Tuning a minibinder against nitroreductase

The target is a nitroreductase, with this sequence: MAVVDSPVGWVNKHIRNYIESDGAKGHEWRSGVYTLLLTTIGRKSGQPRRTALIYQPYGDAYVIVASYGGSPDHPAWYKNLEANPTVDVQVGADEFTATARTTSGDERAELWKLMNEVWPDYEGYQKKTDREIPVVVLDRV

The starting minibinder, our first template, is: NLFDADYYNEKELEILTHAIAVVAEKYGFSEEQLDELFFLLQQGAYGDILKYFEREFSEETKKAALRLYREFKKDYEKTGKVVSFFGEDD

A model of the two together, with the target as the first chain:
Amino acid sequence: MAVVDSPVGWVNKHIRNYIESDGAKGHEWRSGVYTLLLTTIGRKSGQPRRTALIYQPYGDAYVIVASYGGSPDHPAWYKNLEANPTVDVQVGADEFTATARTTSGDERAELWKLMNEVWPDYEGYQKKTDREIPVVVLDRV
Amino acid sequence: NLFDADYYNEKELEILTHAIAVVAEKYGFSEEQLDELFFLLQQGAYGDILKYFEREFSEETKKAALRLYREFKKDYEKTGKVVSFFGEDD
């Protein structure tokens, strides 16, 4: 069961269109900016929760950022994958299970730069918060 | 300017942009406009949403969003919680 019970009904349309079109709608959001669908297990409910995120490829893996616009708190999907790192991913038409891992040190620094190439606003978000914004790698199982 | 992000603190921005999200479809936002709002909300880019909303939407829509913002702000002041754009905090 996905995160389709938003009180704002149109929010679910992007994800629905993505799924129904095998990513033909939604995979490229803007010219050069691509999104994936991430499904995590809700840490409180145990129910699957799905969202769409900007990504960059990293070998056979994918990189996402838990920026939450520079909020002092982590987004719910990040808290969920910390509790249960086995996640489901859809990239365009490609669906697979992944293990999520939070990067640190030099790897994080490299991937932070990679993500800022596609969404430069991440630098601004980091300045707004004392929280180190997680950079997460989704490794195919 | 009531749609200038500098007028609001971060919590007020979150509340206002959730109010914008609620009124968006009802007041005739196109699928392209809704897709833009979705990703800006997903990223927490609330200031960018205000710029987009000021530029793209009618005064009637802006008034509706501000009215709902005031209601949501009152609820936040009572409960300490903002209505989540993506459902429960889970």

All structures and all effects of mutations described here come from computation, and none has been measured.

The first step, Asp48→Leu + Phe85→Asn, leaves the binder's predicted hold on the target looser than the template's. Asp48 sits near the like charge of target Asp121, while Phe85 rests against target Val8. The variant has no reliable pose, so we can only infer that losing the ring may cost more than removing the charge gains. The template stays.

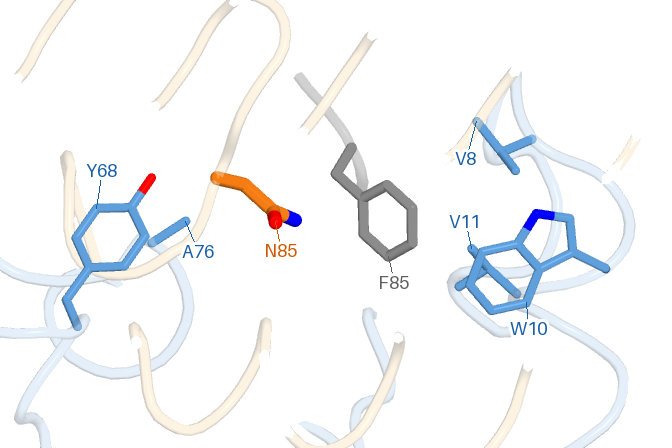
Phe85→Asn overlaid on the template's pose, with the old side chain gray, the new one orange, and target residues including Val8 and Trp10 blue. In every panel, a dashed line is a polar contact in that particular model; the text follows the consensus of the predictions, so the two can differ.

Predicted binding by the Phe86→Ile + Asp90→Ala variant trails that of the template. Phe86 touches target Val11, and Asp90, at the binder's tip, hydrogen-bonds to the target's Arg43–Ser45 loop and forms a salt bridge with its Arg49. The variant cannot be placed with confidence, and either mutation could be responsible.

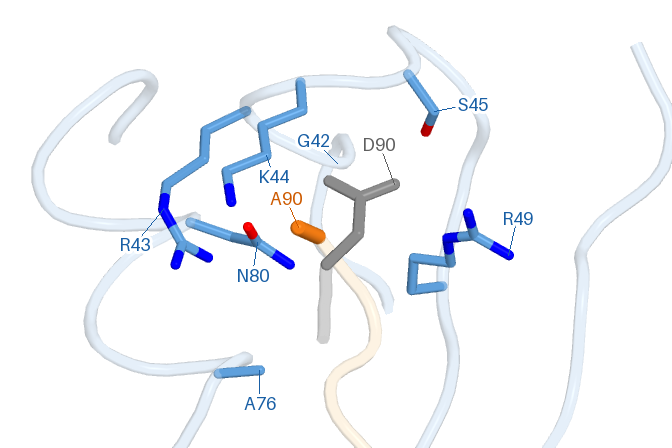
Asp90→Ala beside target Arg43, Lys44, Ser45 and Arg49.

Carrying Asp90→Ala alone, the design is expected to bind more weakly than the template. Its pose is again uncertain, but this mutation is enough to do harm here, plausibly because nothing in this variant makes up for the carboxylate's polar bonds.

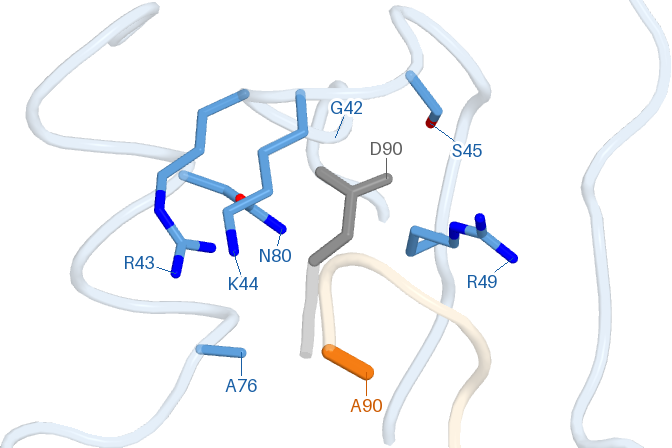
Asp90→Ala with the target's Gly42–Ser45 stretch, Arg49 and Asn80.

Here is what Glu14→Arg + Leu34→Lys + Phe39→Ile does: it greatly raises predicted affinity. Binder position 14 still grazes target Tyr68, and position 34 still lies against target Trp10. In the second helix, Ile39 keeps the contact with target Trp29 but trades the target's His14 and Thr35 for Ile54. The smaller, branched side chain may fit better, though no mutation can be credited alone. All three enter the template.

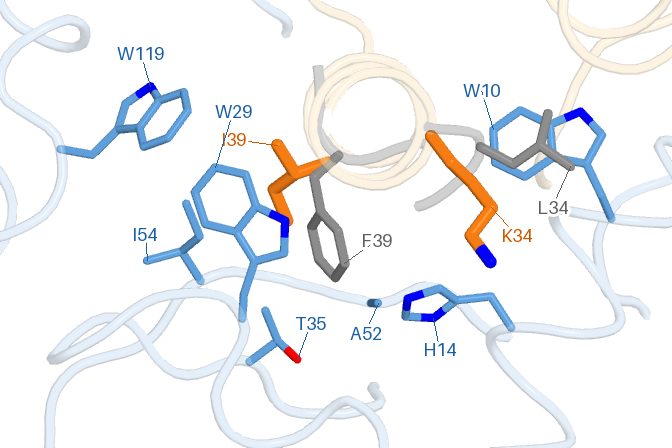
Phe39→Ile and Leu34→Lys among target Trp10, His14, Trp29 and Ile54.

Gln43→Leu + Gly44→Leu leaves the modelled grip far looser than the new template's, with no dependable pose. At the end of the second helix, Gln43 lies against target Trp119 and hydrogen-bonds to target Tyr122, a bond that a leucine side chain cannot make. Gly44 skims target Tyr68 and Gly69, where there may be little room for more bulk.

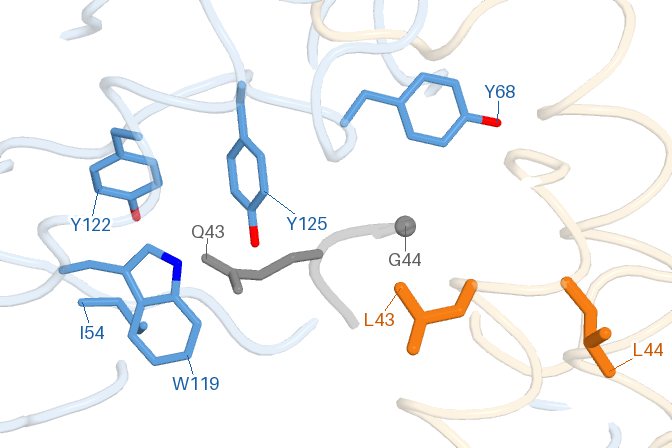
Gln43→Leu and Gly44→Leu overlaid on the template's pose, near target Tyr68, Trp119 and Tyr122.

Computed binding by the Ile39→Lys variant falls short of the template's. Lysine still touches target Trp29 and reaches target Trp119, but it leaves target Ile54 and brings a positive charge close to target Arg30. This largely nonpolar patch seems to prefer an uncharged partner, and Ile39 stays.

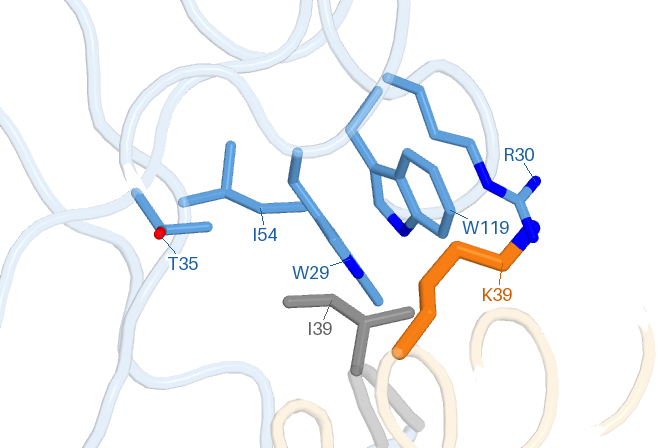
Ile39→Lys near target Trp29, Arg30, Ile54 and Trp119.

With Lys34→Arg + Asp90→Val, the design is predicted to be a stronger binder than the template. Arg34 stays on target Trp10, where its flat guanidinium group may suit the indole ring. Val90 makes no lasting contact, giving up the aspartate's whole network, while binder Arg14 gains a hydrogen bond to target Tyr68 and Ile39 reaches target Trp119. Since alanine at position 90 hurt earlier, Arg34 or the altered background may be compensating, but the contacts do not settle this. Both mutations are carried forward.

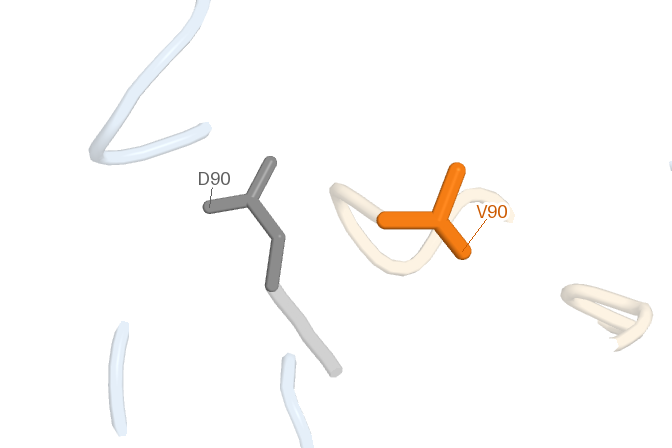
Asp90→Val, with the old binder overlaid on the new pose and no target residue near enough to draw.

Glu36→Met + Phe38→Met sharply lowers computed affinity. Glu36 forms a salt bridge with target Arg30, which Met36 only brushes. Phe38 nestles among target Trp10, Val11, His14 and Ala52, and Met38 no longer reaches Ala52. Either the lost charge pair or the lost ring could account for the drop.

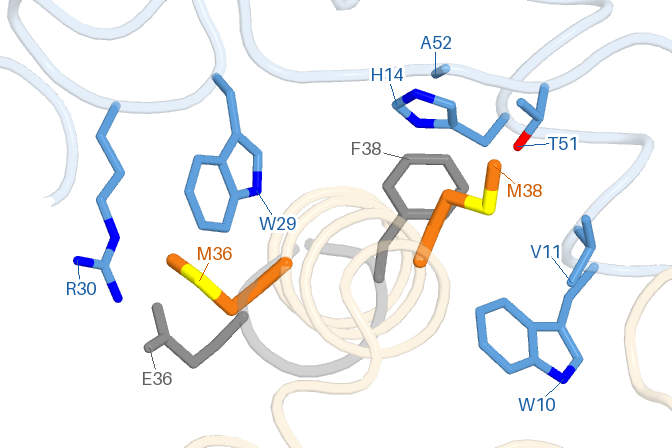
Phe38→Met and Glu36→Met with target Trp10, His14, Arg30 and Ala52.

Arg14→Lys + Glu25→Arg + Glu36→Met makes the predicted hold much looser, and no trustworthy pose emerges. In the template, these binder residues respectively hydrogen-bond to target Tyr68, lean on target Trp10 and pair with target Arg30. Glu36→Met recurs from the previous step, which suggests that the salt bridge matters without isolating it.

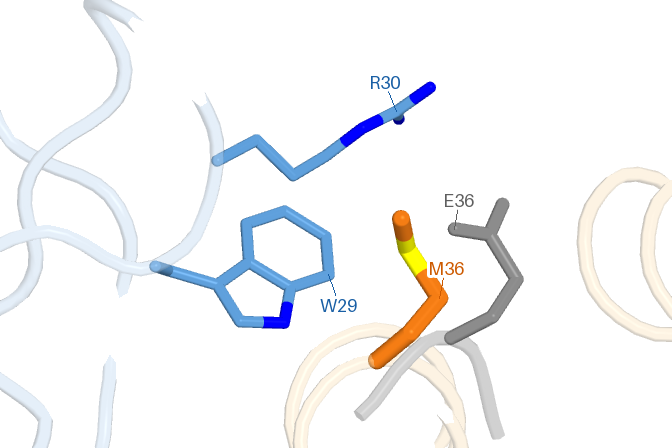
Glu36→Met beside target Trp29 and Arg30.

Modelled binding by the Gln42→Phe + Phe85→Trp variant lags far behind the template's. Gln42 touches target Ala52 and Leu53, whereas Phe42 spreads over target Val11, Ile15, Thr51 and Ala52. Trp85 keeps target Val8 but loses the backbone hydrogen bond to target Ser6, and binder Gln43 loses its bond to target Ser67. The added bulk may make new contacts at the expense of better ones.

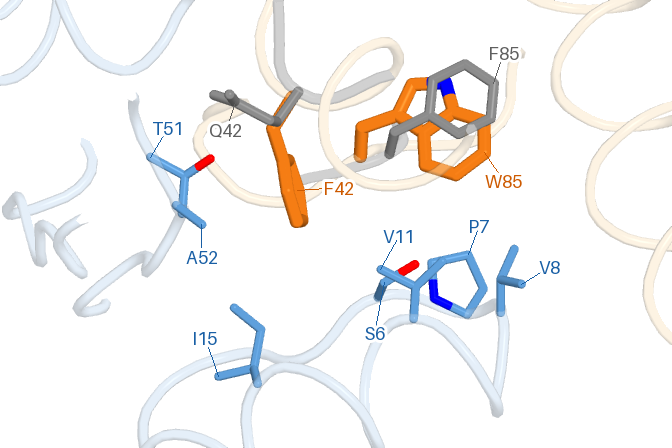
Gln42→Phe and Phe85→Trp near target Ser6, Val8, Ile15 and Ala52.

Carrying Phe38→Gln, the design is expected to be a far weaker binder than the template. Glutamine keeps the target's Trp10 and His14 and adds its Trp29, but lets go of its Val11 and Ala52. This single mutation shows the weight of position 38: a polar amide is probably a poor substitute for a ring in so hydrophobic a pocket.

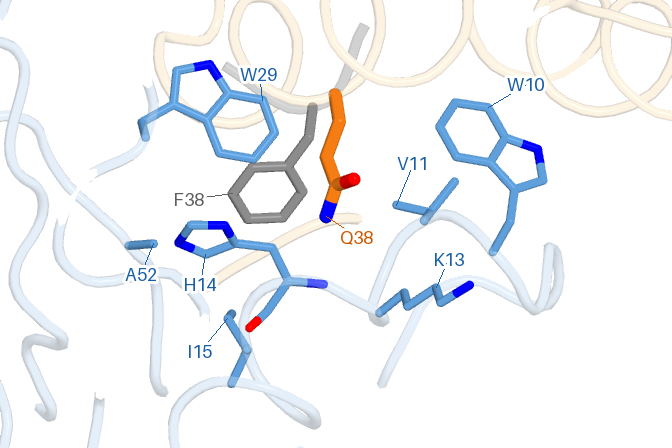
Phe38→Gln among target Trp10, Val11, His14, Trp29 and Ala52.

The effect of Arg34→Tyr is a large fall in predicted affinity. Tyrosine retains target Trp10, adds target Lys13 and His14, and hydrogen-bonds to the target backbone, so its own contacts do not explain the result. Farther along the helix, binder Ile39, Gln42 and Gln43 each lose some packing, hinting that the ring shifts the helix.

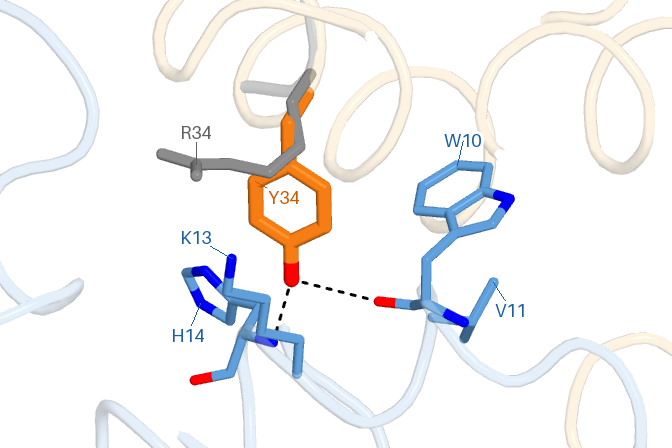
Arg34→Tyr beside target Trp10, Lys13 and His14.

Glu32→Arg + Phe38→Leu leaves the computed hold far looser. Glu32 only grazes target Arg30, and Arg32 has no stable partner. Leu38 keeps target Trp10, Val11 and His14 but, like methionine and glutamine, misses target Ala52. Hydrophobicity without phenylalanine's reach may be insufficient, although the charge reversal could also contribute.

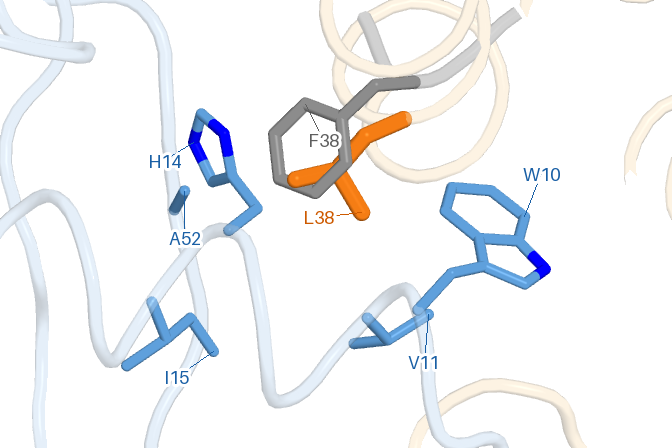
Phe38→Leu with target Trp10, Val11, His14 and Ala52.

Predicted binding by the Leu37→Phe + Leu41→Phe variant falls far below the template's. Position 37 stays against target Trp10, and position 41 goes from a glancing touch to fuller contact with it. Meanwhile binder Gln42 loses target Ala52 and Leu53, and Arg34 approaches the like charge of target Lys13. The larger rings may crowd this face of the helix.

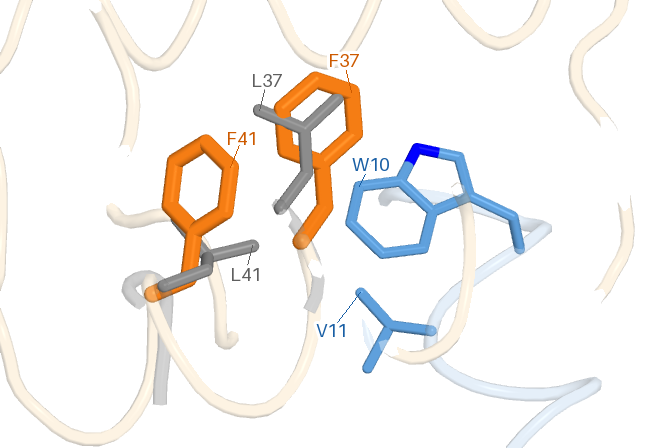
Leu37→Phe and Leu41→Phe beside target Trp10 and Val11.

With Phe38→Gln + Leu41→Val, the design is predicted to bind much more weakly than the template and has no well-defined pose. Losing the ring that spans target Trp10 and Ala52 was already damaging alone, so we learn little about shortening Leu41, which lightly touches target Trp10 and Val11.

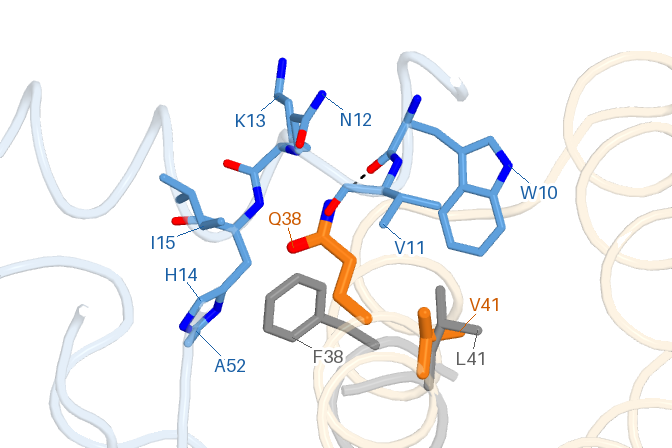
Phe38→Gln and Leu41→Val near target Trp10, Val11, His14 and Ala52.

Here is what Gln42→Thr does: it raises predicted affinity. Threonine keeps target Ala52 and gives up target Leu53, while binder Phe38 loses its contact with target Val11. The contacts alone do not explain the gain, but a compact side chain may let the helix settle more comfortably, consistent with the poor showing of the Phe42 variant. Thr42 joins the template.

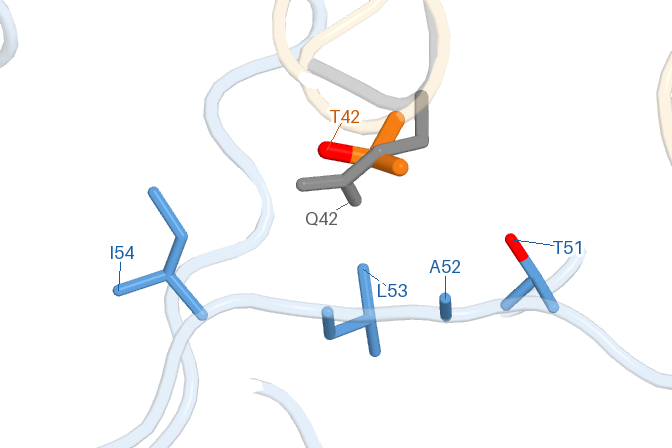
Gln42→Thr against the target strand from Thr51 to Ile54.

Arg34→Gln + Leu37→Phe + Ile39→Leu leaves the modelled hold far looser than this template's. Binder positions 34 and 37 still meet target Trp10, and position 39 still meets target Trp29, Ile54 and Trp119. The unchanged partners offer no explanation, though side-chain shape or the lost charge may matter.

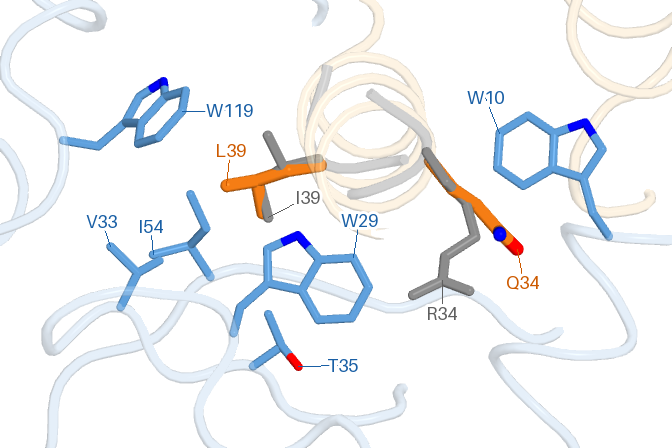
Ile39→Leu and Arg34→Gln with target Trp10, Trp29, Ile54 and Trp119.

Computed binding by the Asp48→Thr + Ser84→Ala + Phe86→Ile variant trails the template's by a wide margin. Thr48 removes the like charge beside target Asp121, position 84 remains peripheral, and Ile86 keeps target Val11, Ile15 and Thr51. The cost may be indirect, since binder Gln43 loses hydrogen bonds to target Ser67 and Tyr68, and Ile39 leaves target Trp119.

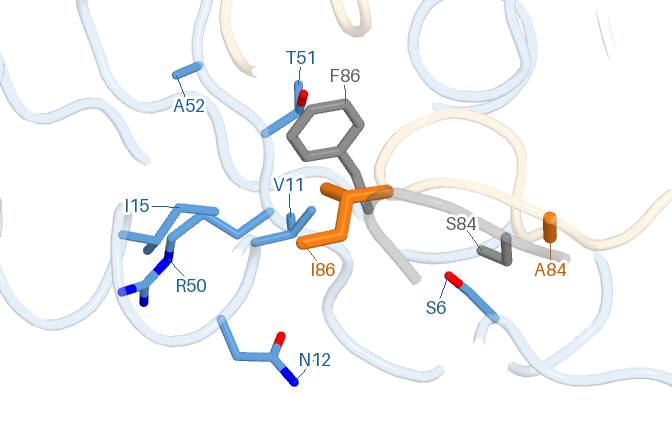
Phe86→Ile and Ser84→Ala near target Ser6, Val11, Ile15 and Thr51.

Carrying Ile39→Thr + Gln43→Met + Gly87→Ser, the design is expected to bind far more weakly than the template. Thr39 gains a hydrogen bond to target Trp29 but loses target Trp119. Met43 still lies against target Trp119 and Tyr122, yet lacks glutamine's hydrogen bonds, and Ser87 drops glycine's backbone bond to target Arg49. Any of these losses could contribute, and the template stays.

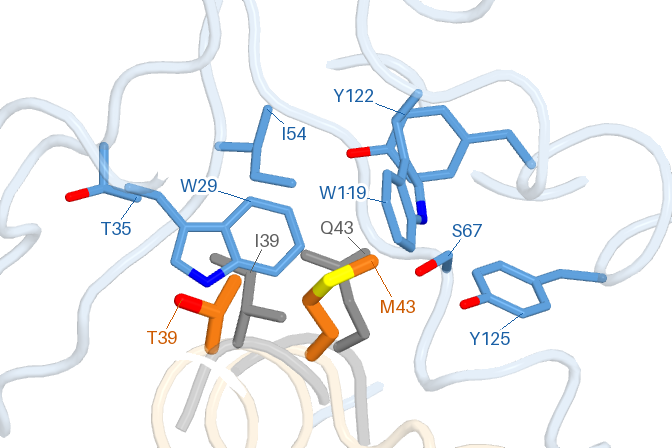
Gln43→Met and Ile39→Thr among target Trp29, Ser67, Trp119 and Tyr122.

The best design combines Glu14→Arg + Leu34→Arg + Phe39→Ile + Gln42→Thr + Asp90→Val. It has a confidently modelled interface and is predicted to bind far better than the starting design.

Its sequence is: NLFDADYYNEKELRILTHAIAVVAEKYGFSEEQRDELFILLTQGAYGDILKYFEREFSEETKKAALRLYREFKKDYEKTGKVVSFFGEDV

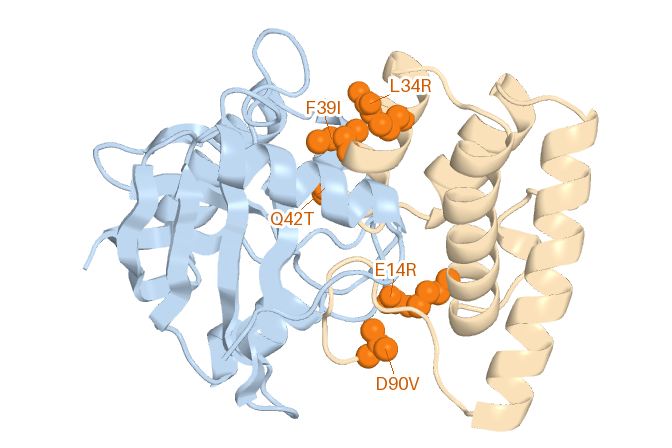
The whole final complex, with the target pale blue, the binder pale orange, and side chains that differ from the start as orange spheres.

The predictions favor a binder whose second helix carries the interface. Position 38 is best as phenylalanine, spanning target Trp10, His14 and Ala52. Around target Trp10, they favor arginine at binder position 34 and leucines at 37 and 41. Position 39 suits a branched, nonpolar isoleucine against target Trp29, Ile54 and Trp119, and position 42 a compact threonine beside target Ala52.

On less direct evidence, from combined mutations, they also favor keeping Glu36 paired with target Arg30, Gln43 hydrogen-bonded to target Ser67 and Tyr122, and glycine at binder position 44. The same goes for Arg14 by target Tyr68, and for Phe85, Phe86 and Gly87 in the binder's tail. The best design does without an acid at position 90, and its Asp89 engages the target's Arg43–Ser45 loop and Arg49.

The predictions argue most directly against glutamine at binder position 38, lysine at 39 and tyrosine at 34, and more tentatively against aromatic rings at 37, 41 or 42. On this target, added bulk tends to come with lost contacts elsewhere on the helix, so a side chain that fits is favored over one that merely touches more.